The target, a cupin domain-containing protein from Actinomycetes: MRIAPGEKVAEHDHPYSEEFIFLASGELRVDLDGEPVSLSAEQSLLVPRNVRHRLTNVGETEALAVFQLSPLAPRPELGHEDTEEGP
The starting binder, a nanobody: EVQLVESGGGLVQPGGSLRLSCVGSGRFLIDYSVGWYRQAPGQEPEFLARIYSGGRTKYADSVKGRFTISRDLAKSTVYLQMDYLKPEDTAVYYCNARGVFSDDEAWGQGTQVTVSS

Co-folded model of the target and the binder:
């Protein structure tokens, strides 16, 4: 997944899965249940099931992140829940 | 990239009802949250309701209890049921899709709703 400077992945959770995130290049801010964590190149993060997370590219270059969800949800529409509350 | 088409607008008397539809392409209801807005001439768009990709909903206080947002995943469609319509509900109604995994945003072309006796 490529995330342009200033772009975000909207806040969501995974009801069936833990998520492994590896940042190959760039710099992300990850908000975990609202608590900010910095993720720099060559670092990884495990997001437990049902933990809300939002990713923001806070760097000046494209971020390249690798994601893996385990186990998979039974169907694609159950794979994530959007948790943003804005209009 | 995502394309949206609204329908269901028209002329209705005060106290009447309409159901608007918003049909989207691709992974519309999986990877997008979908909202309804309205705009009267010379005014800024007003938020009405949103359904998030997981099925949660949010309403503006001005329409809570009268408007209901819903979806049909199989038909890739979001609905806005509007009840007890008033002349001040007269506007162009737009559906909006916002990406969960990107800053992708799309608007439909709008559907006119006119509430008049």
């Amino acid at each position: 997944m490529r995330i342009a400077p200033g772009e975000k992945v909207a806040e969501h959770d995974h009801p069936y899965s833990e998520e492994f995130i590896f940042l190959a290049s760039g710099e992300l801010r990850v908000d975990l249940d609202g608590e900010p964590v910095s993720l720099s190149a060559e670092q990884s993060l495990l997001v437990p099931r049902n933990v809300r997370h939002r990713l923001t590219n806070v760097g000046e270059t494209e971020a390249l992140a690798v994601f893996q969800l385990s186990p998979l949800a039974p169907r694609p529409e159950l794979g994530h829940e959007d948790t943003e509350e804005g209009p | 990239e995502v394309q949206l088409v609204e329908s269901g607008g028209g002329l209705v008397q005060p106290g009447g009802s309409l159901r608007l539809s918003c049909v989207g392409s691709g992974r519309f209801l999986i990877d997008y949250s979908v909202g309804w807005y309205r705009q009267a001439p010379g005014q800024e768009p007003e938020f009405l309701a949103r359904i998030y990709s997981g099925g949660r909903t949010k309403y503006a206080d001005s329409v809570k209890g009268r408007f209901t947002i819903s979806r049909d995943l199989a038909k890739s469609t979001v609905y806005l049921q509007m009840d007890y319509l008033k002349p001040e509900d007269t506007a162009v109604y737009y559906c909006n899709a916002r990406g969960v995994f990107s800053d992708d945003e799309a608007w439909g072309q709008g559907t006119q709703v006119t509430v008049s006796s």

Let us begin with the site. Cupins are built around a small barrel of β-strands. The patch that concerns us combines the target's N-terminal end (Met1, and Glu7 to His12) with a later stretch from Pro76 to Pro87. It is rich in acid: Glu7, Glu77, Glu81, Asp82, Glu84 and Glu85 all lie there.

The nanobody, numbered sequentially along its chain, meets this patch mainly through CDR2 and CDR3. In CDR2, Arg50 lies against Pro87, Tyr52 covers Asp82, Glu84 and Glu85, and Arg56 and Lys58 hydrogen-bond to the target's backbone. In CDR3, Arg98 reaches the backbone of Pro87, Phe101 sits among Met1, Val9, His12 and His80, and Asp103 lies near Glu7, acid beside acid.

The structures here are models, and every shift in binding is a computed forecast, not a laboratory result. In each round, replacements are made in the parent sequence, the best design so far.

## Round 1: Ser102

Problem: Ser102, in CDR3, only grazes the target's Lys8. What is asparagine in place of Ser102 likely to do to binding?

Solution: Likely nothing; the predicted change is negligible, and the parent sequence stays as it is. Asn102 still touches Lys8 only lightly, and now Glu7 as well. A small polar residue gives way to another at the edge of the contact, which probably explains the indifference.

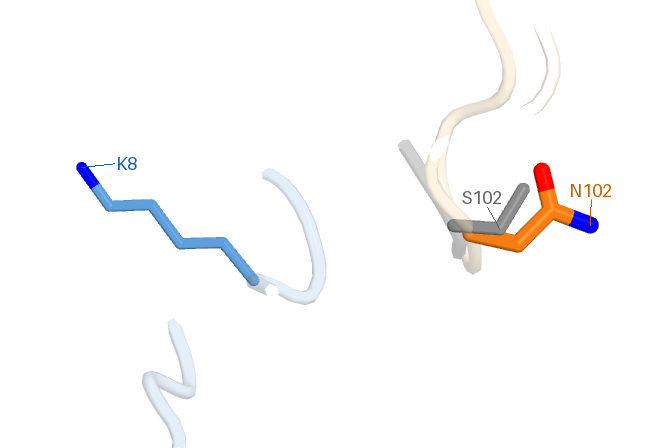
Asparagine in place of Ser102, with the old side chain in gray, the new one in orange and the target's Lys8 in blue. Dashes in these pictures mark polar contacts in a single prediction; the text counts only contacts that most of the models share.

## Round 2: Tyr52 and Ser102

Problem: Two replacements arrive together: proline in place of Tyr52 and glycine in place of Ser102. Tyr52, in CDR2, lies against the target's Asp82, Glu84 and Glu85 and hydrogen-bonds to the backbone of Glu85 and Gly86. Ser102 grazes Lys8. For this double variant, which way does binding move?

Solution: Downward: binding is predicted to deteriorate badly, and the parent sequence is kept. The model places neither new residue with confidence. Proline has no aromatic ring and no side-chain hydrogen-bonding group, so the loss of Tyr52's contacts may matter, but the pair was never separated.

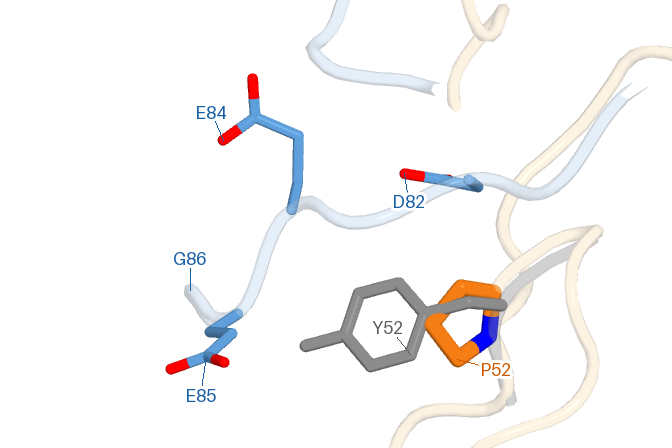
Proline in place of Tyr52, laid onto the earlier design's pose, near the target's Asp82, Glu84, Glu85 and Gly86.

## Round 3: Arg56

Problem: Arg56, in CDR2, hydrogen-bonds through its side chain to the backbone of the target's Asp82, Thr83 and Glu84, and rests against Thr83. Does glycine in place of Arg56 make this binder stickier to the target?

Solution: No, far less sticky, by prediction. The parent sequence keeps its arginine. No reliable position emerges for the glycine. Glycine has no side chain with which to make those hydrogen bonds, and that is the likely reason for the fall.

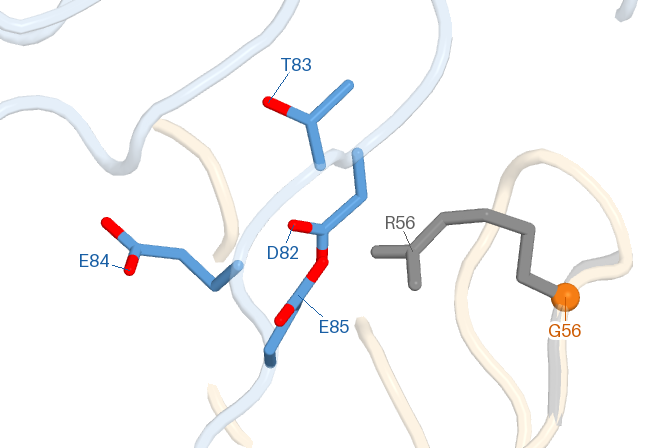
Glycine in place of Arg56, laid onto the earlier design's pose, near the target's Asp82, Thr83, Glu84 and Glu85.

## Round 4: Arg56 and Arg98

Problem: Now histidine stands in place of Arg56 and serine in place of Arg98. Arg56 holds the target backbone from Asp82 to Glu84; Arg98, in CDR3, hydrogen-bonds to the backbone of Pro87. I'd be obliged if you could tell me whether this pair improves affinity.

Solution: No, affinity is predicted to drop, plainly though not as steeply as in the last round. The parent sequence stands. Neither new side chain is placed confidently. Both replacements are shorter than arginine, so either or both may fall short of the backbone; this round cannot say which matters more.

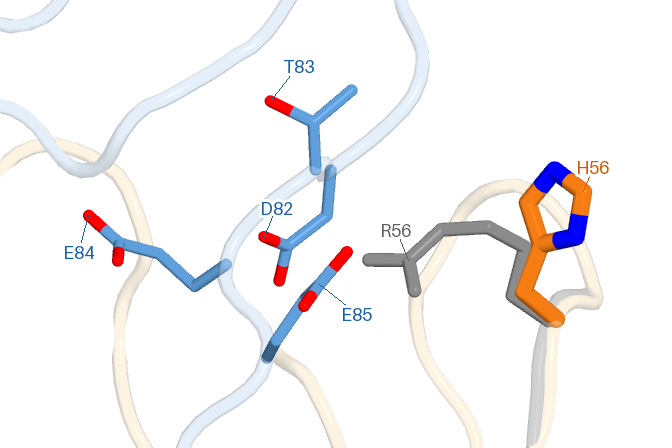
Histidine in place of Arg56, laid onto the earlier design's pose, near the target's Asp82, Thr83, Glu84 and Glu85.

## Round 5: Gly99

Problem: Gly99, in CDR3, comes only lightly against the target's Ala10. True or false: with lysine in place of Gly99, the binder no longer binds the target as well as the parent sequence.

Solution: True; it is predicted to bind less well, and glycine stays. The lysine has no dependable position in the model. A long, charged side chain where there was none may be hard to accommodate beside small, nonpolar Ala10.

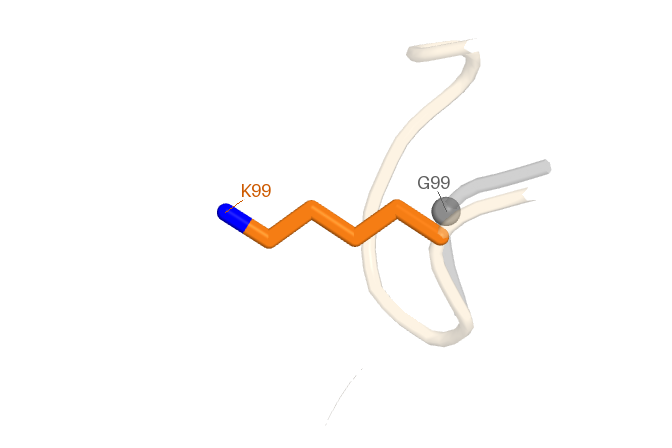
Lysine in place of Gly99, with no target residue close enough to be drawn.

## Round 6: Tyr52

Problem: We return to Tyr52, which still covers Asp82, Glu84 and Glu85 and hydrogen-bonds to the backbone of Glu85 and Gly86. Does the variant with histidine in place of Tyr52 gain or lose affinity?

Solution: It gains affinity, by prediction, and His52 enters the parent sequence. The new residue touches less of the target: it sits against Asp82 and hydrogen-bonds to it, while the links to Glu84, Glu85 and Gly86 disappear. The bond to acidic Asp82 may help, but the contacts alone do not fully explain a gain.

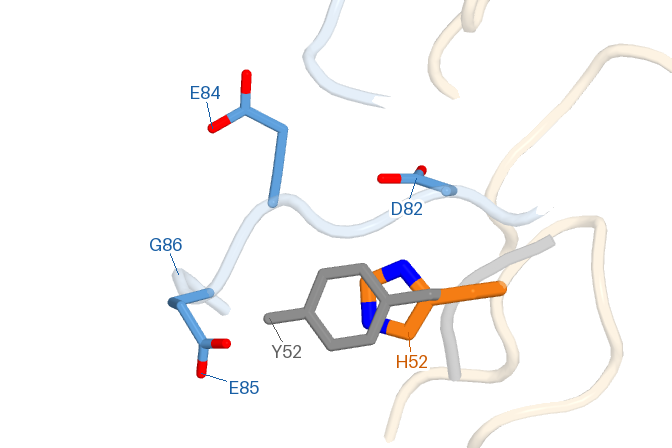
Histidine in place of Tyr52, near the target's Asp82, Glu84, Glu85 and Gly86.

## Round 7: Asp103

Problem: Asp103, in CDR3, lies against the target's Glu7, two negative charges close together. What is arginine in place of Asp103 likely to do to binding?

Solution: Likely diminish it, so Asp103 remains in the parent sequence. This is instructive, because Arg103 does form the salt bridge with Glu7 that one might hope for. Elsewhere, however, the binder's Arg50 loses its hydrogen bond to the backbone of Pro87. That loss may outweigh the new attraction.

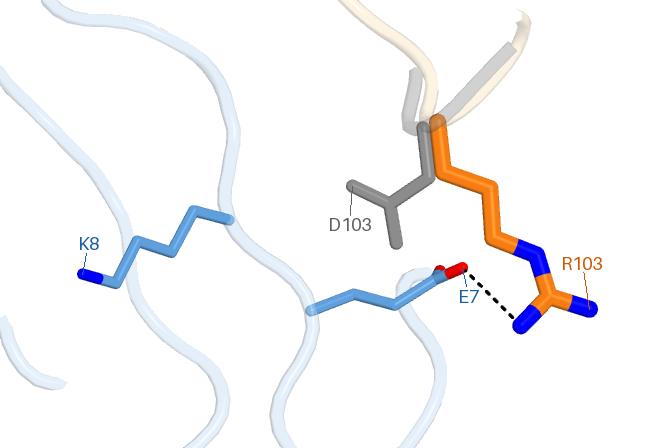
Arginine in place of Asp103, near the target's Glu7 and Lys8.

## Round 8: Ser53

Problem: Ser53, in CDR2, hydrogen-bonds to the target's His80. For the variant with threonine in place of Ser53, indicate the direction of any change in binding.

Solution: Upward: binding is predicted to improve, and Thr53 joins His52 in the parent sequence. Threonine keeps the hydrogen bond to His80, rests against that residue too, and adds a side-chain hydrogen bond to the backbone of Asp82. It retains serine's hydroxyl and brings one extra methyl group, a likely source of the added contact.

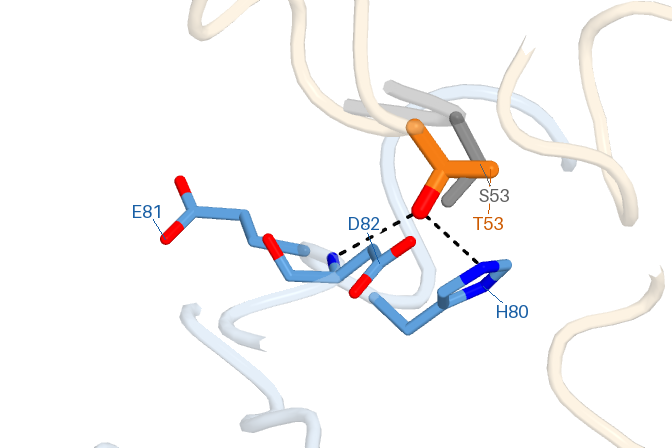
Threonine in place of Ser53, near the target's His80, Glu81 and Asp82.

## Round 9: Arg50

Problem: Arg50, in CDR2, lies against the target's Pro87. Does isoleucine in place of Arg50 make the binder stickier?

Solution: No, much less sticky, according to the prediction, and the arginine is retained. The isoleucine cannot be placed with confidence. It is nonpolar, which might seem to suit a proline, but it lacks arginine's charge, length and hydrogen-bonding ability, and some of these are probably needed here.

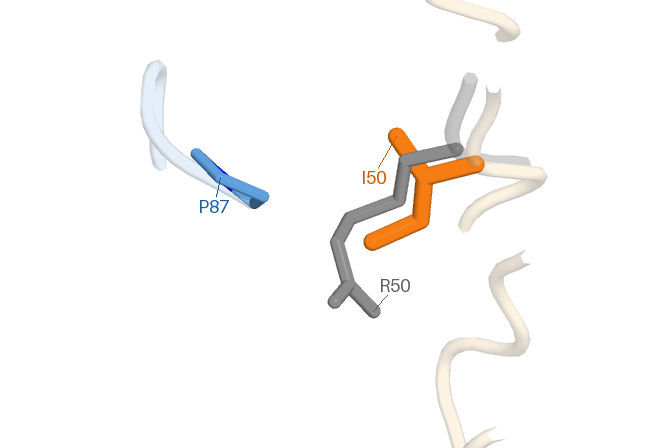
Isoleucine in place of Arg50, near the target's Pro87.

## Round 10: Phe101

Problem: Phe101, in CDR3, nestles among the target's Met1, Val9, His12 and His80. Might I ask whether asparagine in place of Phe101 improves the affinity of this binder?

Solution: No, affinity is predicted to drop severely, and Phe101 stays. No trustworthy position is found for the asparagine. A small polar side chain is a poor substitute for a large aromatic one beside Met1 and Val9, which is the likely difficulty.

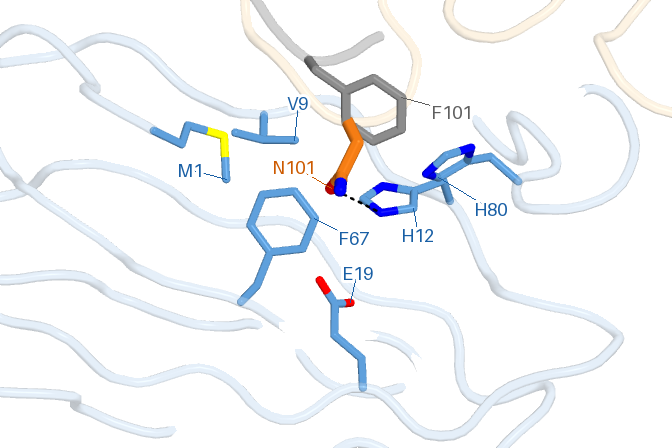
Asparagine in place of Phe101, near the target's Met1, Val9, His12, Glu19, Phe67 and His80.

## Round 11: Thr53

Problem: Thr53 now hydrogen-bonds to the target's His80 and to the backbone of Asp82. True or false: with isoleucine in place of Thr53, the binder no longer binds as well as the parent sequence.

Solution: True; it is predicted to bind far less well, and threonine is kept. Isoleucine is left without a clear position. It is similarly branched but has no hydroxyl, so it cannot make threonine's side-chain hydrogen bonds, a plausible cause of the loss.

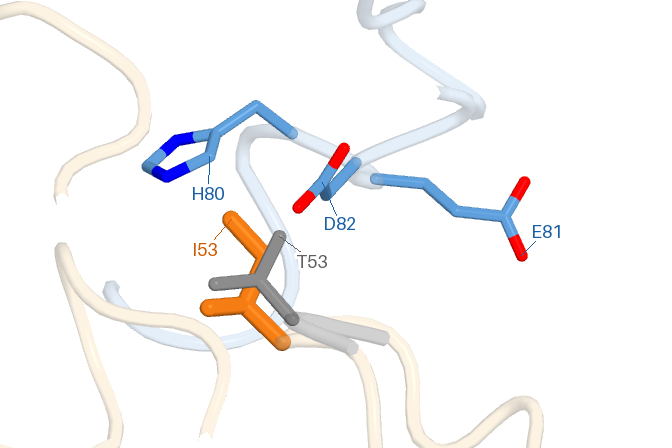
Isoleucine in place of Thr53, near the target's His80, Glu81 and Asp82.

## Round 12: Arg27 and Ser33

Problem: Two CDR1 replacements come together: methionine in place of Arg27, which has no steady contact with the target, and threonine in place of Ser33, which just brushes Asp82. Does this variant gain or lose affinity?

Solution: It loses affinity, and heavily, by prediction; the parent sequence is unchanged. Neither new residue is positioned confidently. Since the old residues contributed so little direct contact, the contacts do not explain the size of the fall, nor can we say which replacement causes it.

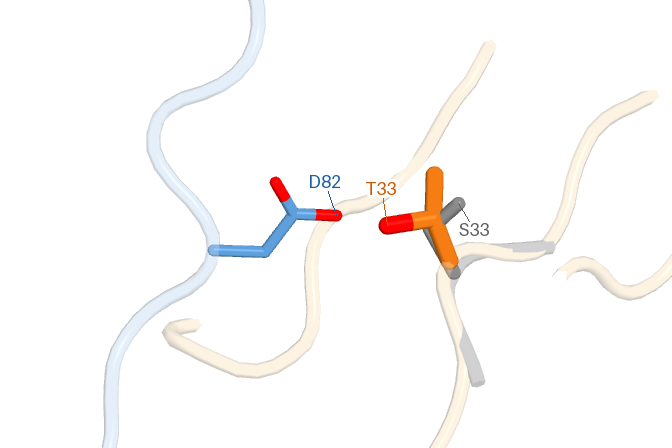
Threonine in place of Ser33, laid onto the earlier design's pose, near the target's Asp82.

## Round 13: Gly54 and Arg98

Problem: Serine replaces Gly54, a CDR2 residue just within reach of the target's His80 and Glu81, while alanine replaces Arg98, which hydrogen-bonds to the backbone of Pro87. What is this pair likely to do to binding?

Solution: Likely diminish it, by a wide margin, so both old residues remain. The model is unsure where either new one goes. Alanine cannot make Arg98's side-chain hydrogen bond, which may contribute, but the share due to Gly54 is unknown.

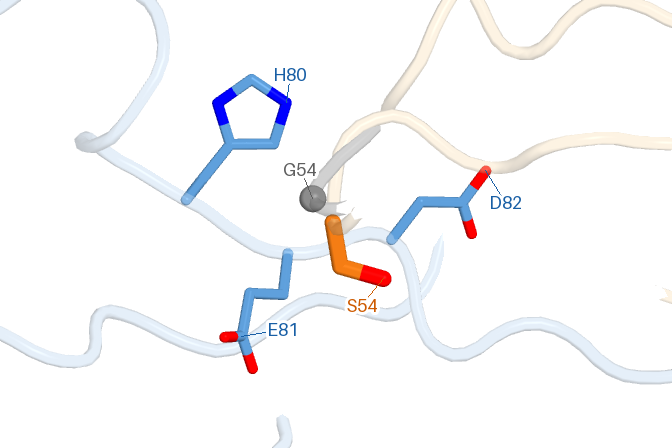
Serine in place of Gly54, laid onto the earlier design's pose, near the target's His80, Glu81 and Asp82.

## Round 14: Arg98

Problem: This time Arg98 changes alone, with its hydrogen bond to the backbone of Pro87 at stake. For the variant with valine in place of Arg98, which way does binding go?

Solution: Downward: binding is predicted to deteriorate greatly, and Arg98 is kept. Valine makes no lasting contact with the target. Being short and nonpolar, it cannot replace the hydrogen bond, and here no second replacement clouds the inference.

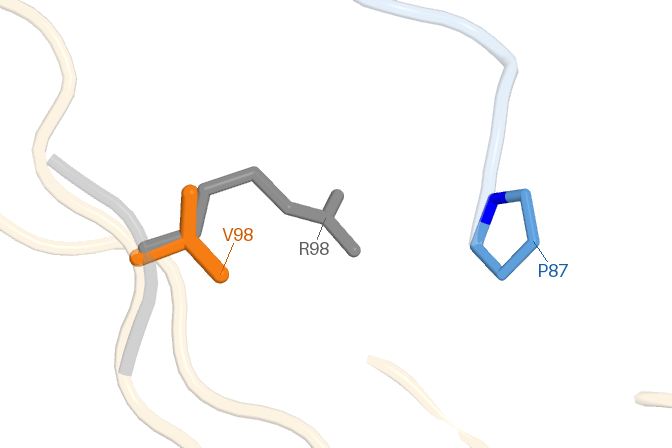
Valine in place of Arg98, near the target's Pro87.

## Round 15: Arg50

Problem: Arg50 is back under examination, still against the target's Pro87. Does serine in place of Arg50 make the binder stickier?

Solution: No, far less sticky, as predicted by the model; arginine stays in the parent sequence. The serine has no well-defined position. Serine is polar, as isoleucine was not, yet both fail in prediction. What they share is the absence of arginine's length and positive charge, so those are the likelier requirements.

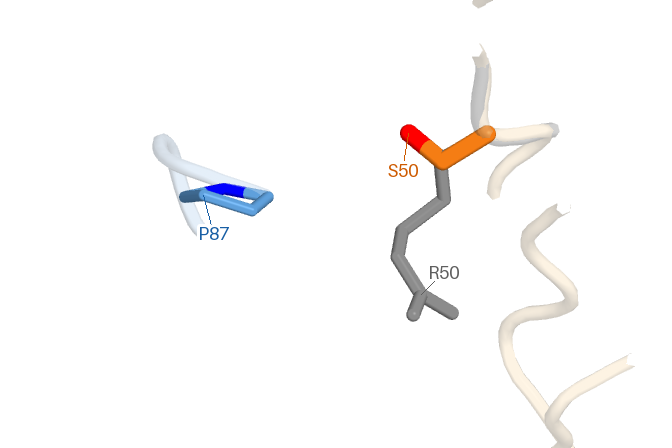
Serine in place of Arg50, laid onto the earlier design's pose, near the target's Pro87.

## Round 16: Thr53

Problem: Thr53 hydrogen-bonds to the target's His80 and to the backbone of Asp82, with acids all around. Would you kindly say whether arginine in place of Thr53 improves affinity?

Solution: No, affinity is predicted to drop sharply, and Thr53 survives again. The arginine finds no settled position. It can hydrogen-bond and carries a charge opposite to the nearby acids, so its greater size is the likelier obstacle.

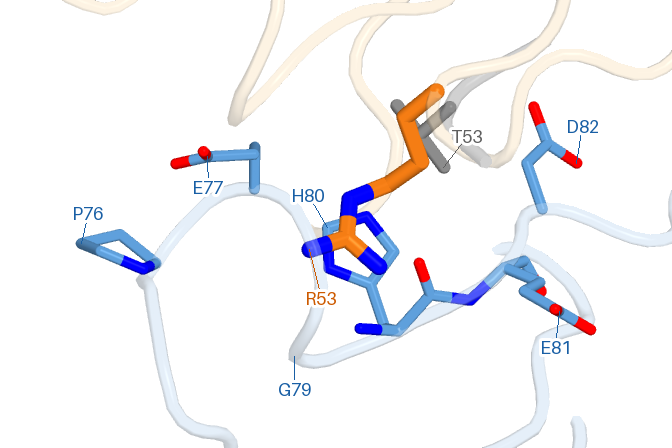
Arginine in place of Thr53, laid onto the earlier design's pose, near the target's Pro76, Glu77, Gly79, His80, Glu81 and Asp82.

## Round 17: His52 and Asp103

Problem: Phenylalanine takes the place of His52, which lies against the target's Asp82 and hydrogen-bonds to it. Glutamine takes the place of Asp103, which sits beside like-charged Glu7. True or false: the binder no longer binds as well as the parent sequence.

Solution: False; it is predicted to bind better, and both replacements are carried forward. Phe52 still rests against Asp82, without the hydrogen bond. Gln103 stays against Glu7 and hydrogen-bonds to the backbone of Lys8. Ile30's backbone hydrogen bond to His80 is lost. Removing the clash of like charges may help, but the two replacements cannot be credited separately.

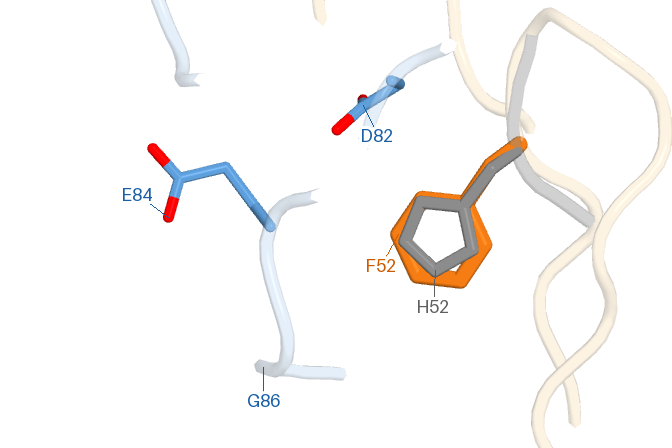
Phenylalanine in place of His52, near the target's Asp82, Glu84 and Gly86.

## Round 18: Phe101

Problem: Phe101 remains among Met1, Val9, His12 and His80. Does the variant with leucine in place of Phe101 gain or lose affinity?

Solution: It loses affinity, and by a large predicted margin, so phenylalanine stays. Leucine's position is uncertain in the model. Leucine is nonpolar, so greasiness alone seems insufficient; the larger, flat aromatic ring is probably what this pocket of contacts calls for.

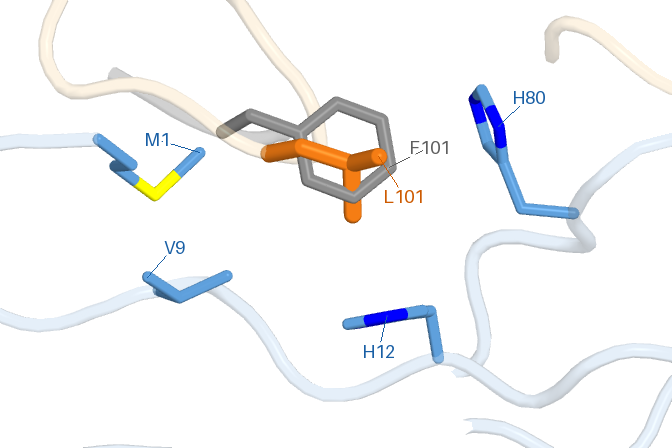
Leucine in place of Phe101, near the target's Met1, Val9, His12 and His80.

## Round 19: Ser33

Problem: Ser33, in CDR1, just brushes the target's Asp82. What is lysine in place of Ser33 likely to do to binding?

Solution: Likely diminish it, and greatly; Ser33 stays. Lys33 does gain a salt bridge with Asp82. Yet Thr53 loses its backbone-to-backbone hydrogen bond with that same Asp82, and Val100 no longer rests against His12. The disturbance to these neighbors may cost more than the new charge pair returns.

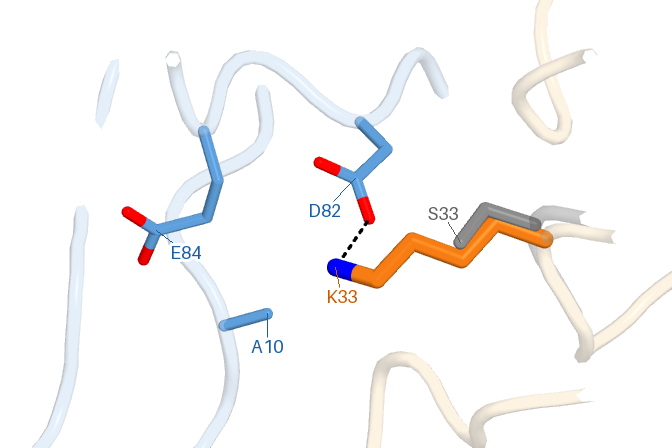
Lysine in place of Ser33, near the target's Ala10, Asp82 and Glu84.

## The design that results

The best design is the parent sequence as round 17 left it, with phenylalanine at 52, threonine at 53 and glutamine at 103. It is predicted to bind far better than the starting nanobody.

The final binder: EVQLVESGGGLVQPGGSLRLSCVGSGRFLIDYSVGWYRQAPGQEPEFLARIFTGGRTKYADSVKGRFTISRDLAKSTVYLQMDYLKPEDTAVYYCNARGVFSQDEAWGQGTQVTVSS

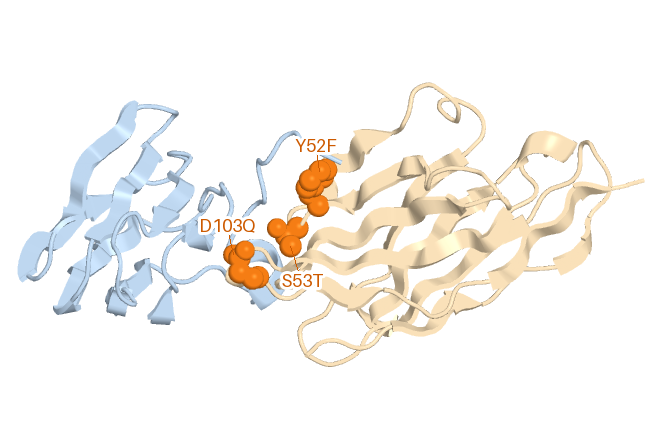
The whole final complex, with the target in pale blue, the binder in pale orange and the side chains that differ from the start as orange spheres.

## What this target wants from a binder

The predictions favor long, positively charged side chains at three positions: Arg50 and Arg98, which both reach the backbone of Pro87, and Arg56, which holds the backbone around Asp82 and Glu84. Every replacement tried at these positions scores as a loss, though some came in pairs. Position 101 favors a phenylalanine among Met1, Val9, His12 and His80; neither a polar residue nor a smaller greasy one serves.

Position 53 favors a small side chain with a hydroxyl, threonine above serine, to meet His80 and Asp82. Position 52 favors a ring against Asp82: histidine improves on tyrosine, and phenylalanine does well, though only in company with Gln103. At 103, a neutral, hydrogen-bonding glutamine looks suitable beside Glu7 and Lys8, with the same reservation. Position 102 tolerates asparagine.

What should be avoided is the assumption that an acidic surface welcomes positive charge anywhere. Lysine at 33 or 99 and arginine at 53 or 103 are all predicted to weaken binding, even where a salt bridge forms. The predictions favor keeping Ser33 and Gly99 as they are, and judging any new contact by what it costs its neighbors.